Target, hemerythrin from Hydrogenophilaceae (possibly a single domain of it): MANDKSGFTPLEWRPQLAVGHEKIDKDHKRLIELINEVQSLFVTHASMGVLTLALDALHDYTRDHFAREESVMRKIDYPHFHKHAQAHETLVRRLNDLTEKILLAHSQQTSADSLPKENKEALLQLLRDWLIHHVIQEDLKMRDYLLGAAV

Starting design, an 80-residue minibinder: SKEEKEKEKAIRKMYRQLAIEYLENWLSGKATASPEELKAILSWLEGNLKKYAPEDMTEEEYRYGKSVYERALRKYKESQ

A model of the two together, with the target as the first chain:
């Protein structure tokens, strides 16, 4: 089957990932698409200009998604709000740190490489780990509280 | 946090610099680009300049970015 050359398989939406909130579930589907796009651009040696657009779109959507998710958590009085929001803040910080490293390495080109392999792999692993662990382990916990709030 | 907002601003500036560099390389003939990529980068840069100019840029930076955008848009339209 079509596995990419980097060893990273594309992420797939599965119904078991649904938390049962229309906007949050739509956000998760879109985030999967954006992560897969960034992965594809690394594999296909896309220009830094094109990669920048994909990274910016992912970063913007992630921040908007976290804001929507936190709004929902406040609305239902989710008891684990602070821990969940802190996890969001940590991910954004890590994502920004890795993105800055990639952009600075490009601007300081001292070799023929446009992107260090280690930074590319770290960013992709962070994005995939965020999706798998945060959605499956943390966001699905909201499901019971969403049902209790009759939403 | 305040520190994280400043980093996000710095990243936005670097994104903008890379988009401008891409268009400049294409305008000067140093690089080729597909019509699809050009359309996407032009649309992105227009939105970025409009949304963030008051917050992120000096007047000089804005005028330069807008000048590159306008020249690239004109060349793009002529090639369509």
């Amino acid at each position: 089957m079509a596995n990419d050359k980097s060893g990273f398989t594309p992420l797939e939406w599965r119904p078991q990932l649904a938390v049962g909130h229309e906007k949050i579930d739509k956000d998760h589907k879109r985030l999967i698409e954006l992560i897969n796009e960034v992965q594809s651009l690394f594999v296909t040696h896309a220009s830094m200009g094109v990669l920048t657009l994909a990274l910016d779109a992912l970063h913007d959507y992630t921040r908007d998604h976290f804001a929507r998710e936190e709004s929902v958590m406040r609305k239902i009085d989710y008891p684990h709000f602070h821990k969940h929001a802190q996890a969001h803040e940590t991910l954004v910080r890590r994502l920004n740190d890795l993105t800055e490293k990639i952009l600075l390495a490009h601007s300081q080109q001292t070799s023929a490489d446009s992107l260090p392999k280690e930074n590319k792999e770290a960013l992709l692993q962070l994005l995939r780990d965020w999706l798998i662990h945060h959605v499956i382990q943390e966001d699905l916990k909201m499901r019971d509280y969403l049902l209790g709030a009759a939403v | 946090s305040k520190e994280e907002k400043e980093k996000e601003k710095a990243i936005r500036k670097m994104y903008r610099q890379l988009a401008i560099e891409y268009l400049e390389n294409w305008l000067s003939g140093k690089a080729t680009a597909s019509p699809e990529e050009l359309k996407a980068i032009l649309s992105w840069l227009e939105g970025n300049l409009k949304k963030y100019a008051p917050e992120d840029m000096t007047e000089e930076e804005y005028r330069y970015g807008k000048s590159v955008y306008e020249r690239a848009l004109r060349k793009y339209k002529e090639s369509q």

The site was a mostly helical face of the target, spanning S47 to R63 and R93 to H106. Binder helix 1 ran along it, from the polar target residues R93, N96, D97 and E100, past L103, to M48 and S47. Helix 2 met target G49, V50, L53 and D56. All structures and binding effects here were calculated, and only experiments could confirm them. Each step was made on, and compared with, the reference, meaning the best design up to that point.

Step 1 was Y15M, in helix 1. The tyrosine lay against target T52, L55, D56, T99 and L103 and hydrogen-bonded to H59. The predicted stability of the complex was about unchanged, and the starting design remained the reference. Methionine kept T52, D56 and L103 but lost the rest, suggesting that a flexible nonpolar chain could stand in for the ring.

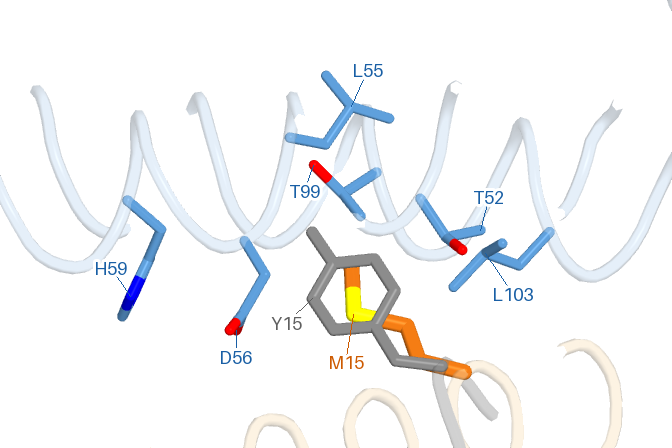
Y15M among target T52, L55, D56, H59, T99 and L103, with the old side chain gray, the new one orange and target residues blue. Here and below, any dashes link polar atoms that lie close in one sampled model; some don't hold up in repeat predictions, and the text doesn't count them.

Step 2, A10R, replaced a helix 1 alanine that had no steady target contact. It was predicted to stabilize the complex and became the reference. The arginine formed a salt bridge with target E100, while binder K7 let go of that glutamate. Position 10 may have been the better place from which to pair with it.

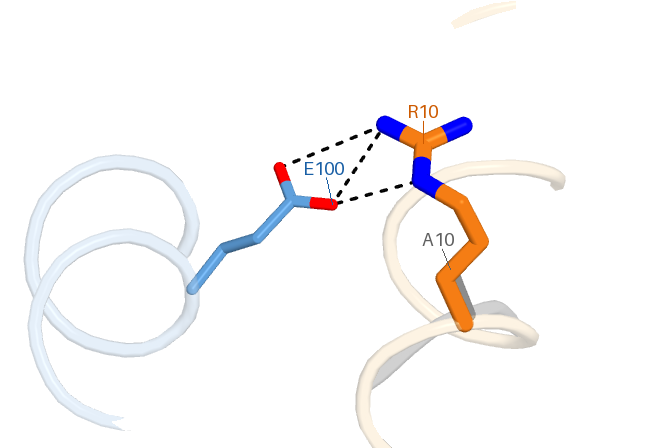
A10R beside target E100.

In step 3, M14L changed a helix 1 methionine resting on target E100, L103 and L104. The mutation was predicted to destabilize the complex and was dropped. Leucine held the target leucines but not E100, and binder L18 shifted from target M48 to L103. The shorter, branched chain probably fitted less well with L18 as its neighbor.

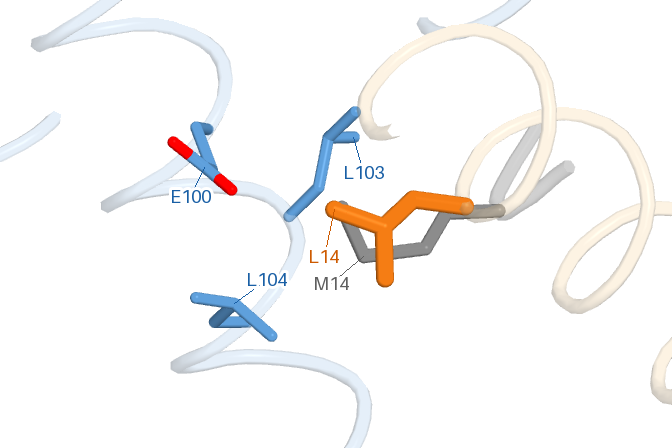
M14L with target E100, L103 and L104.

Step 4 combined E21D/Y22W in helix 1 with E37M in helix 2. E21 only grazed target H106, Y22 touched S47 and V50, and E37 also touched V50. A large destabilization was predicted, and the set was discarded. No reliable binding arrangement emerged, so there were no new contacts to examine and no single mutation could be blamed.

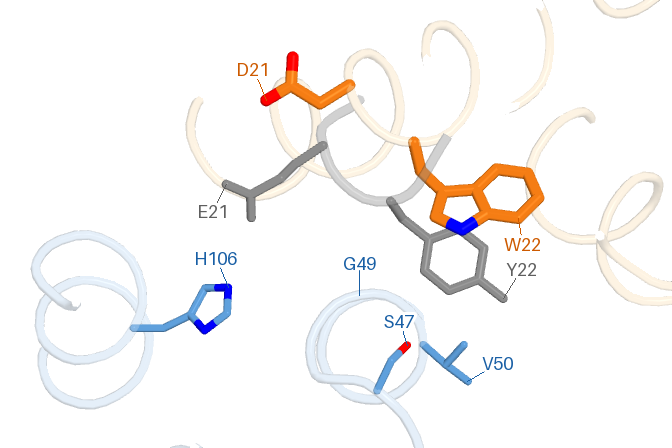
Y22W and E21D near target S47, G49, V50 and H106.

Step 5 was M14L/L18H/R63E. M14 sat on target E100, L103 and L104, L18 on M48 and T52, and the binder's own R63, in helix 3, had no lasting contact. Together they were predicted to stabilize the complex, and all three entered the reference. H18 nestled against target M48, L103, H106 and S107 and hydrogen-bonded to the L103 backbone. L14 again kept L103 and L104, and E63 stayed off the target. Since M14L alone had been unfavorable, the gain likely depended on its companions, most plausibly the histidine.

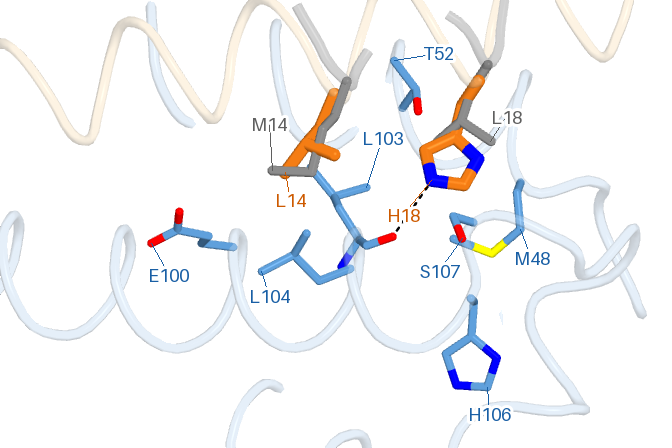
L18H and M14L with target M48, T52, E100, L103, L104, H106 and S107.

Step 6, R10K, exchanged the arginine paired with target E100 for another positive residue. This was predicted to destabilize the complex strongly, so R10 stayed. Lysine still bridged to E100, as binder K7 now did too. However, binder E4 lost its hydrogen bond to target N96 and approached the like-charged E89, while H18 left M48 and Y22 left G49. Charge alone was evidently insufficient, and arginine's longer reach and broader head may have seated the helix better.

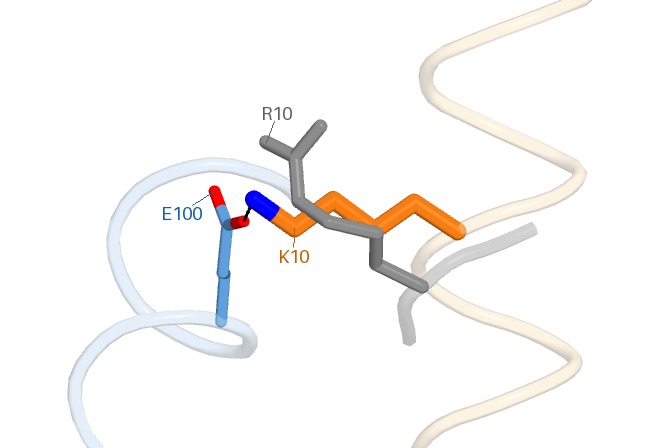
R10K next to target E100.

Step 7 was the reversion H18L, at the histidine that touched target M48, L103, H106 and S107 and bonded to the L103 backbone. The calculation predicted a strongly destabilized complex, and H18 was retained. Leucine touched only T52 and H106, and its side chain could not hydrogen-bond. This isolated the histidine's contribution and suggested that the end of this target helix suited a ring able to both pack and donate a hydrogen bond.

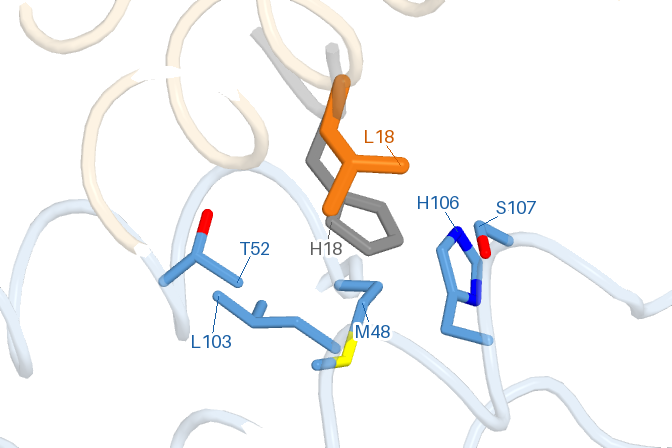
H18L among target M48, T52, L103, H106 and S107.

In step 8, Y15R replaced the tyrosine covering target T52, L55, D56, T99 and L103, which by now hydrogen-bonded to the D56 backbone as well as H59. It was predicted to destabilize the complex and was not kept. Arginine gained a salt bridge with D56 and still touched L103, but gave up T52, L55 and T99. An ion pair apparently did not repay the lost packing on this partly nonpolar patch.

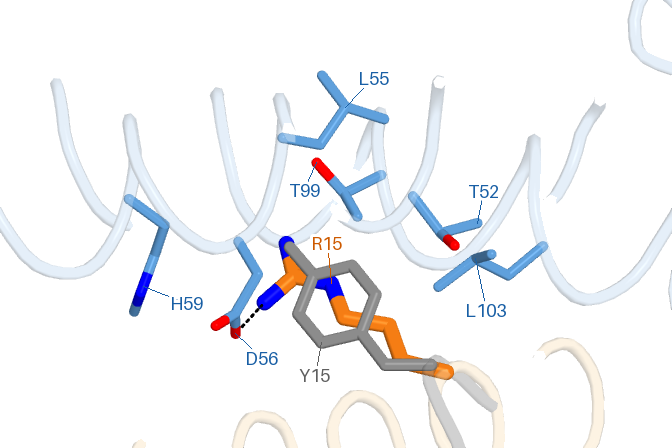
Y15R with target T52, L55, D56, H59, T99 and L103.

Step 9 made I11V/Y22N/I41T. In helix 1, I11 lay on target N96 and E100 and Y22 on S47 and G49, while I41 in helix 2 lay on G49 and L53. The set was predicted to destabilize the complex severely and was abandoned. The binder could not be placed with confidence. Shrinking all three side chains may have removed too much packing surface, though their separate effects were unresolved.

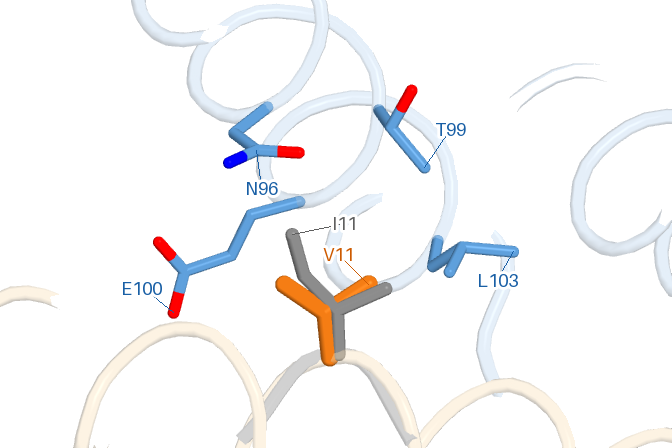
I11V near target N96, T99, E100 and L103, with the variant overlaid on the reference's pose.

Step 10, Y22H, changed only the tyrosine against target S47 and G49. Destabilization was predicted, leaving Y22 in place. Histidine kept G49 and made a hydrogen bond to S47. The larger tyrosine ring perhaps covered this edge of the site better than the new bond could make up for.

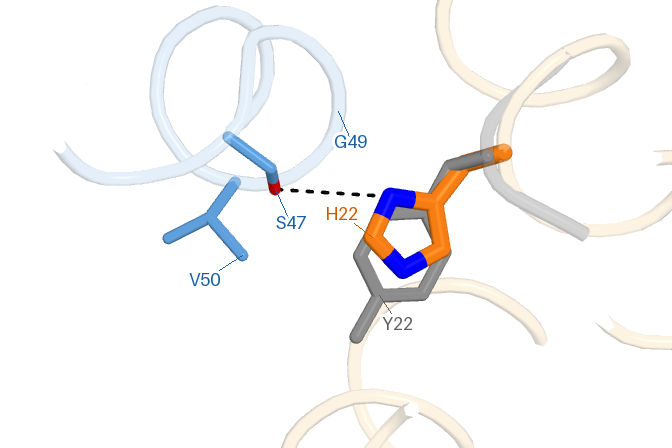
Y22H beside target S47, G49 and V50.

Step 11 was Y15K/A40T/I41W. Y15 occupied the patch around target L55, D56 and L103, while in helix 2, A40 brushed L53 and I41 lay on G49 and L53. The complex was predicted to be greatly destabilized, and none was carried forward. K15 bridged to D56 and kept T52 but lost L55, T99 and L103. T40 packed on L53, W41 added T52, and binder Y22 lost S47 and G49. The lysine echoed the trade made by arginine in step 8, but the bulky tryptophan could also have displaced the binder.

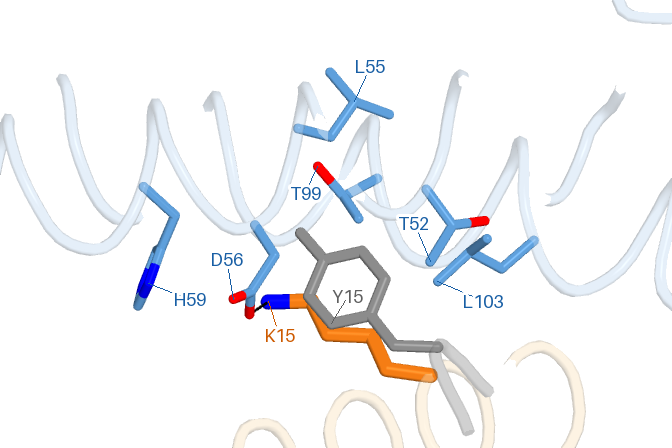
Y15K among target T52, L55, D56, H59, T99 and L103.

In step 12, I11T altered the isoleucine lying on target N96 and E100. It was predicted to destabilize the complex strongly and was rejected. Threonine only skimmed H59, N96 and T99. Binder E4 and Y15 lost their hydrogen bonds to target N96 and the D56 backbone, respectively, and H18 slipped off M48. Isoleucine's nonpolar bulk likely steadied the helix, even though the target residues beneath it were polar.

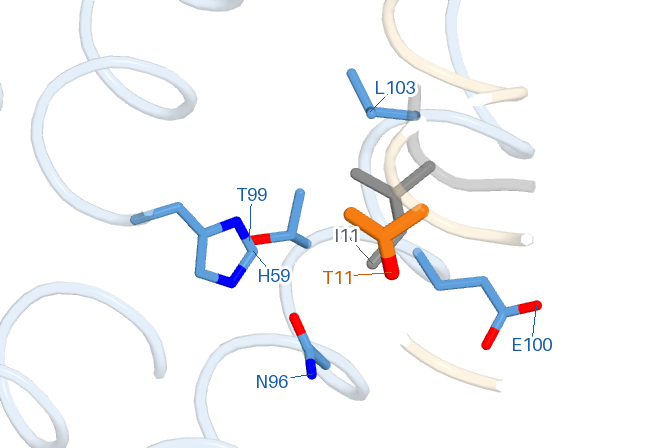
I11T with target H59, N96, T99, E100 and L103.

Step 13 was Y15M/N48Q/A53G. Y15 had its usual packing and its hydrogen bonds to target H59 and the D56 backbone, whereas binder N48 and A53, both in helix 2, had no regular contact. Predicted stability hardly moved, and the reference stood. M15 packed on target T52, L55, D56 and L103, Q48 grazed D56, and G53 made no steady contact. Methionine again seemed an adequate substitute, although opposing effects could have cancelled.

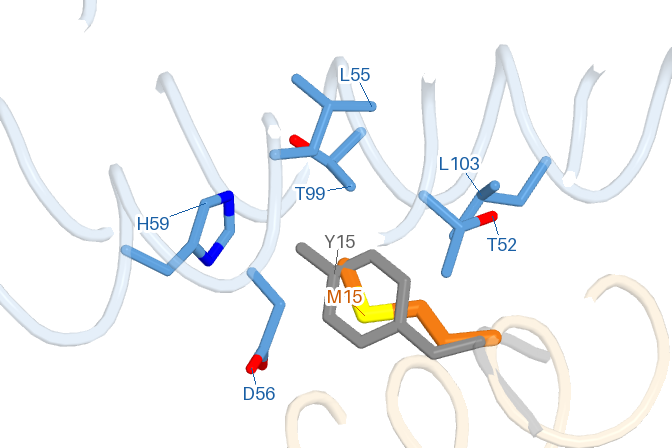
Y15M against target T52, L55, D56, H59, T99 and L103.

Step 14, E4G/R10L/E21D, lay entirely in helix 1. E4 touched target R93 and hydrogen-bonded to N96, R10 paired with E100, and E21 brushed S107. The prediction was a large destabilization of the complex, so the set was dropped. G4 lost its hold on the target, L10 merely packed on E100, and D21 touched Q108. Binder K7 took over the E100 salt bridge. The lost polar contacts and glycine's poor helix propensity were plausible causes, but could not be separated.

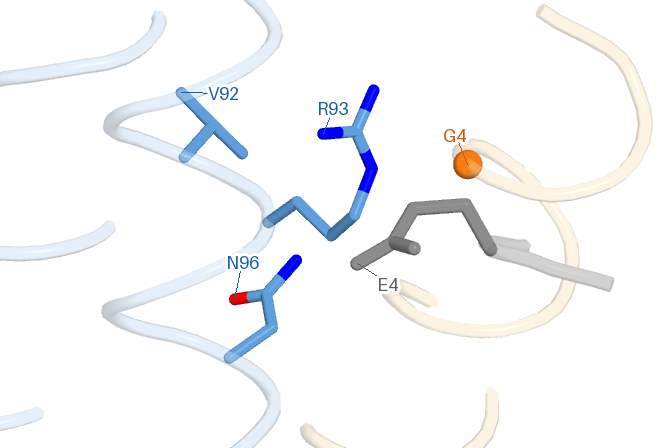
E4G near target V92, R93 and N96.

Step 15 was I41H, at the helix 2 isoleucine on target G49 and L53. It was predicted to destabilize the complex sharply, and I41 remained. Histidine kept those contacts and hydrogen-bonded to the G49 backbone, yet binder H18 lost target M48 and Y22 lost S47. A polar ring probably suited this nonpolar spot poorly and disturbed the neighboring helix.

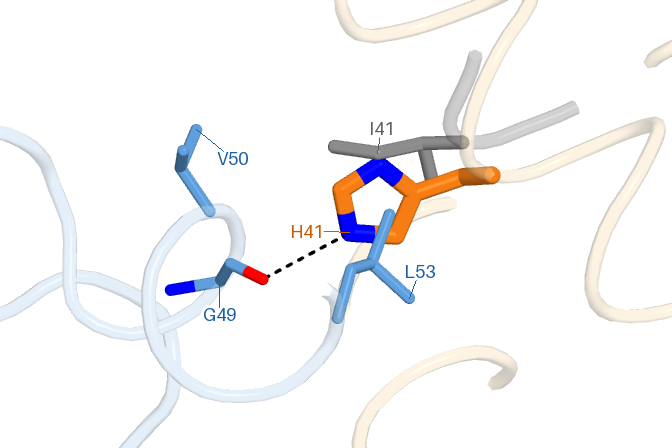
I41H with target G49, V50 and L53.

Step 16 combined K7R/Y15F/W44Y. K7 touched target N96 and paired with D97, and Y15 hydrogen-bonded to H59 and the D56 backbone. W44, in helix 2, covered T52, L53 and D56 and hydrogen-bonded to D56. Though each exchange was conservative, together they were predicted to destabilize the complex greatly and were discarded. R7 bridged to D97 and E100, F15 kept tyrosine's packing without its hydrogen bonds, and Y44 lost T52 and the bond to D56. Because methionine at 15 had been tolerated without those bonds, W44Y was a reasonable but unproven suspect.

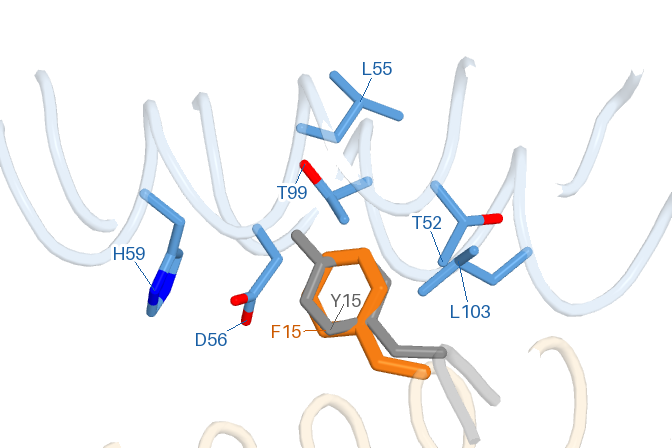
Y15F among target T52, L55, D56, H59, T99 and L103.

In step 17, E21L replaced a helix 1 glutamate that scarcely reached target S107. It was predicted to destabilize the complex and was set aside. Leucine touched target T110, while binder H18 gained T52 and Y22 lost G49. These contacts offered no clear explanation, although a nonpolar group may have been ill suited to this polar rim.

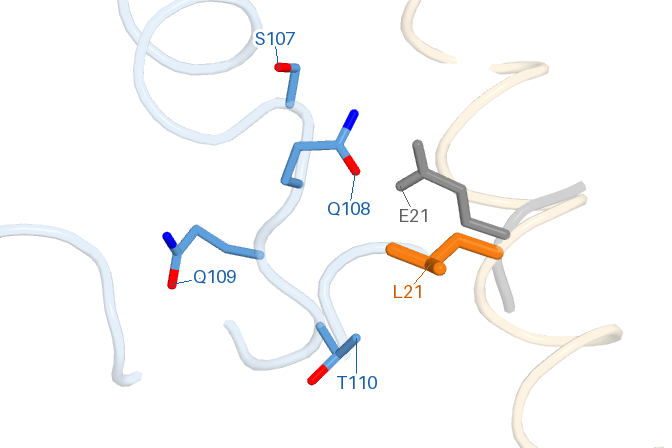
E21L beside target S107, Q108, Q109 and T110.

Step 18 applied Y15M alone, removing the ring from target T52, L55, D56, T99 and L103 along with its hydrogen bonds. The mutation was predicted to stabilize the complex and became the reference. Methionine packed on T52, L55, D56 and L103, and its flexible chain may have fitted better alongside L14 and H18 than in the starting design. The same contacts had brought no gain in step 13, so N48Q/A53G may have offset the benefit there, perhaps because glycine weakened helix 2.

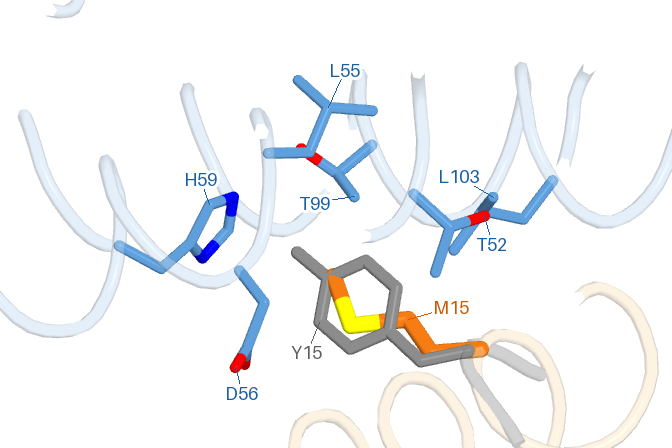
Y15M with target T52, L55, D56, H59, T99 and L103.

Step 19, Y64K, changed a helix 3 tyrosine with no steady target contact. It was predicted neither to stabilize nor to destabilize the complex appreciably, and the reference was kept. Lysine also stayed clear of the target, consistent with a position outside the interface.

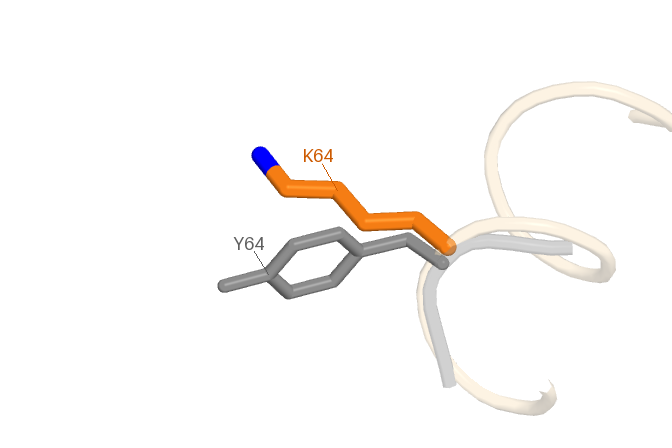
Y64K, with no target residue near enough to be drawn.

The best design overall came from step 18 and carried A10R/M14L/Y15M/L18H/R63E. Its interface was modelled with confidence, and its complex was predicted to be far more stable than that of the starting design.

Its sequence: SKEEKEKEKRIRKLMRQHAIEYLENWLSGKATASPEELKAILSWLEGNLKKYAPEDMTEEEYEYGKSVYERALRKYKESQ

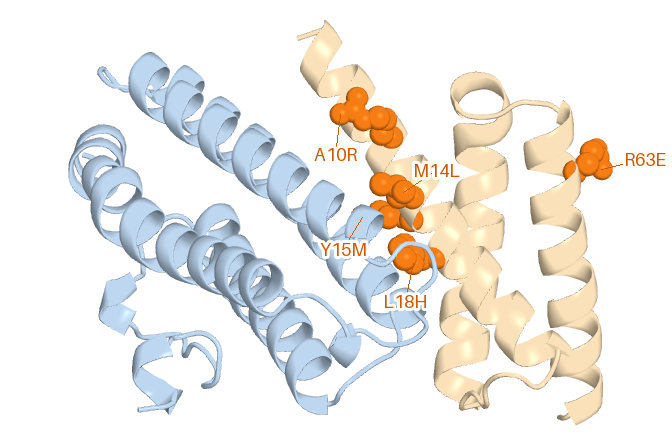
The whole final complex, with the target pale blue, the binder pale orange and side chains differing from the start as orange spheres.

For this target, the predictions favored a nonpolar core on helix 1 with polar anchors on either side. The clearest preferences were arginine at binder position 10 for target E100, isoleucine at 11 over N96 and E100, and histidine at 18 for the L103 backbone. Position 15 suited an uncharged chain on T52, L55, D56 and L103, with methionine ahead of tyrosine only in the later design. Leucine at 14 covered L103 and L104 but was kept only together with H18 and E63. Binder Y22 was preferred at target S47 and G49, and I41 on G49 and L53. Binder E4, K7, E37 and W44 held target N96, D97, V50 and D56, respectively, but were never varied alone, and E8 also bonded to N96.

The predictions argued against lysine at binder position 10, leucine at 18 or 21, a positive charge at 15, and smaller or more polar residues at 11, 22 and 41. A new salt bridge or hydrogen bond was generally not favored when it cost existing packing.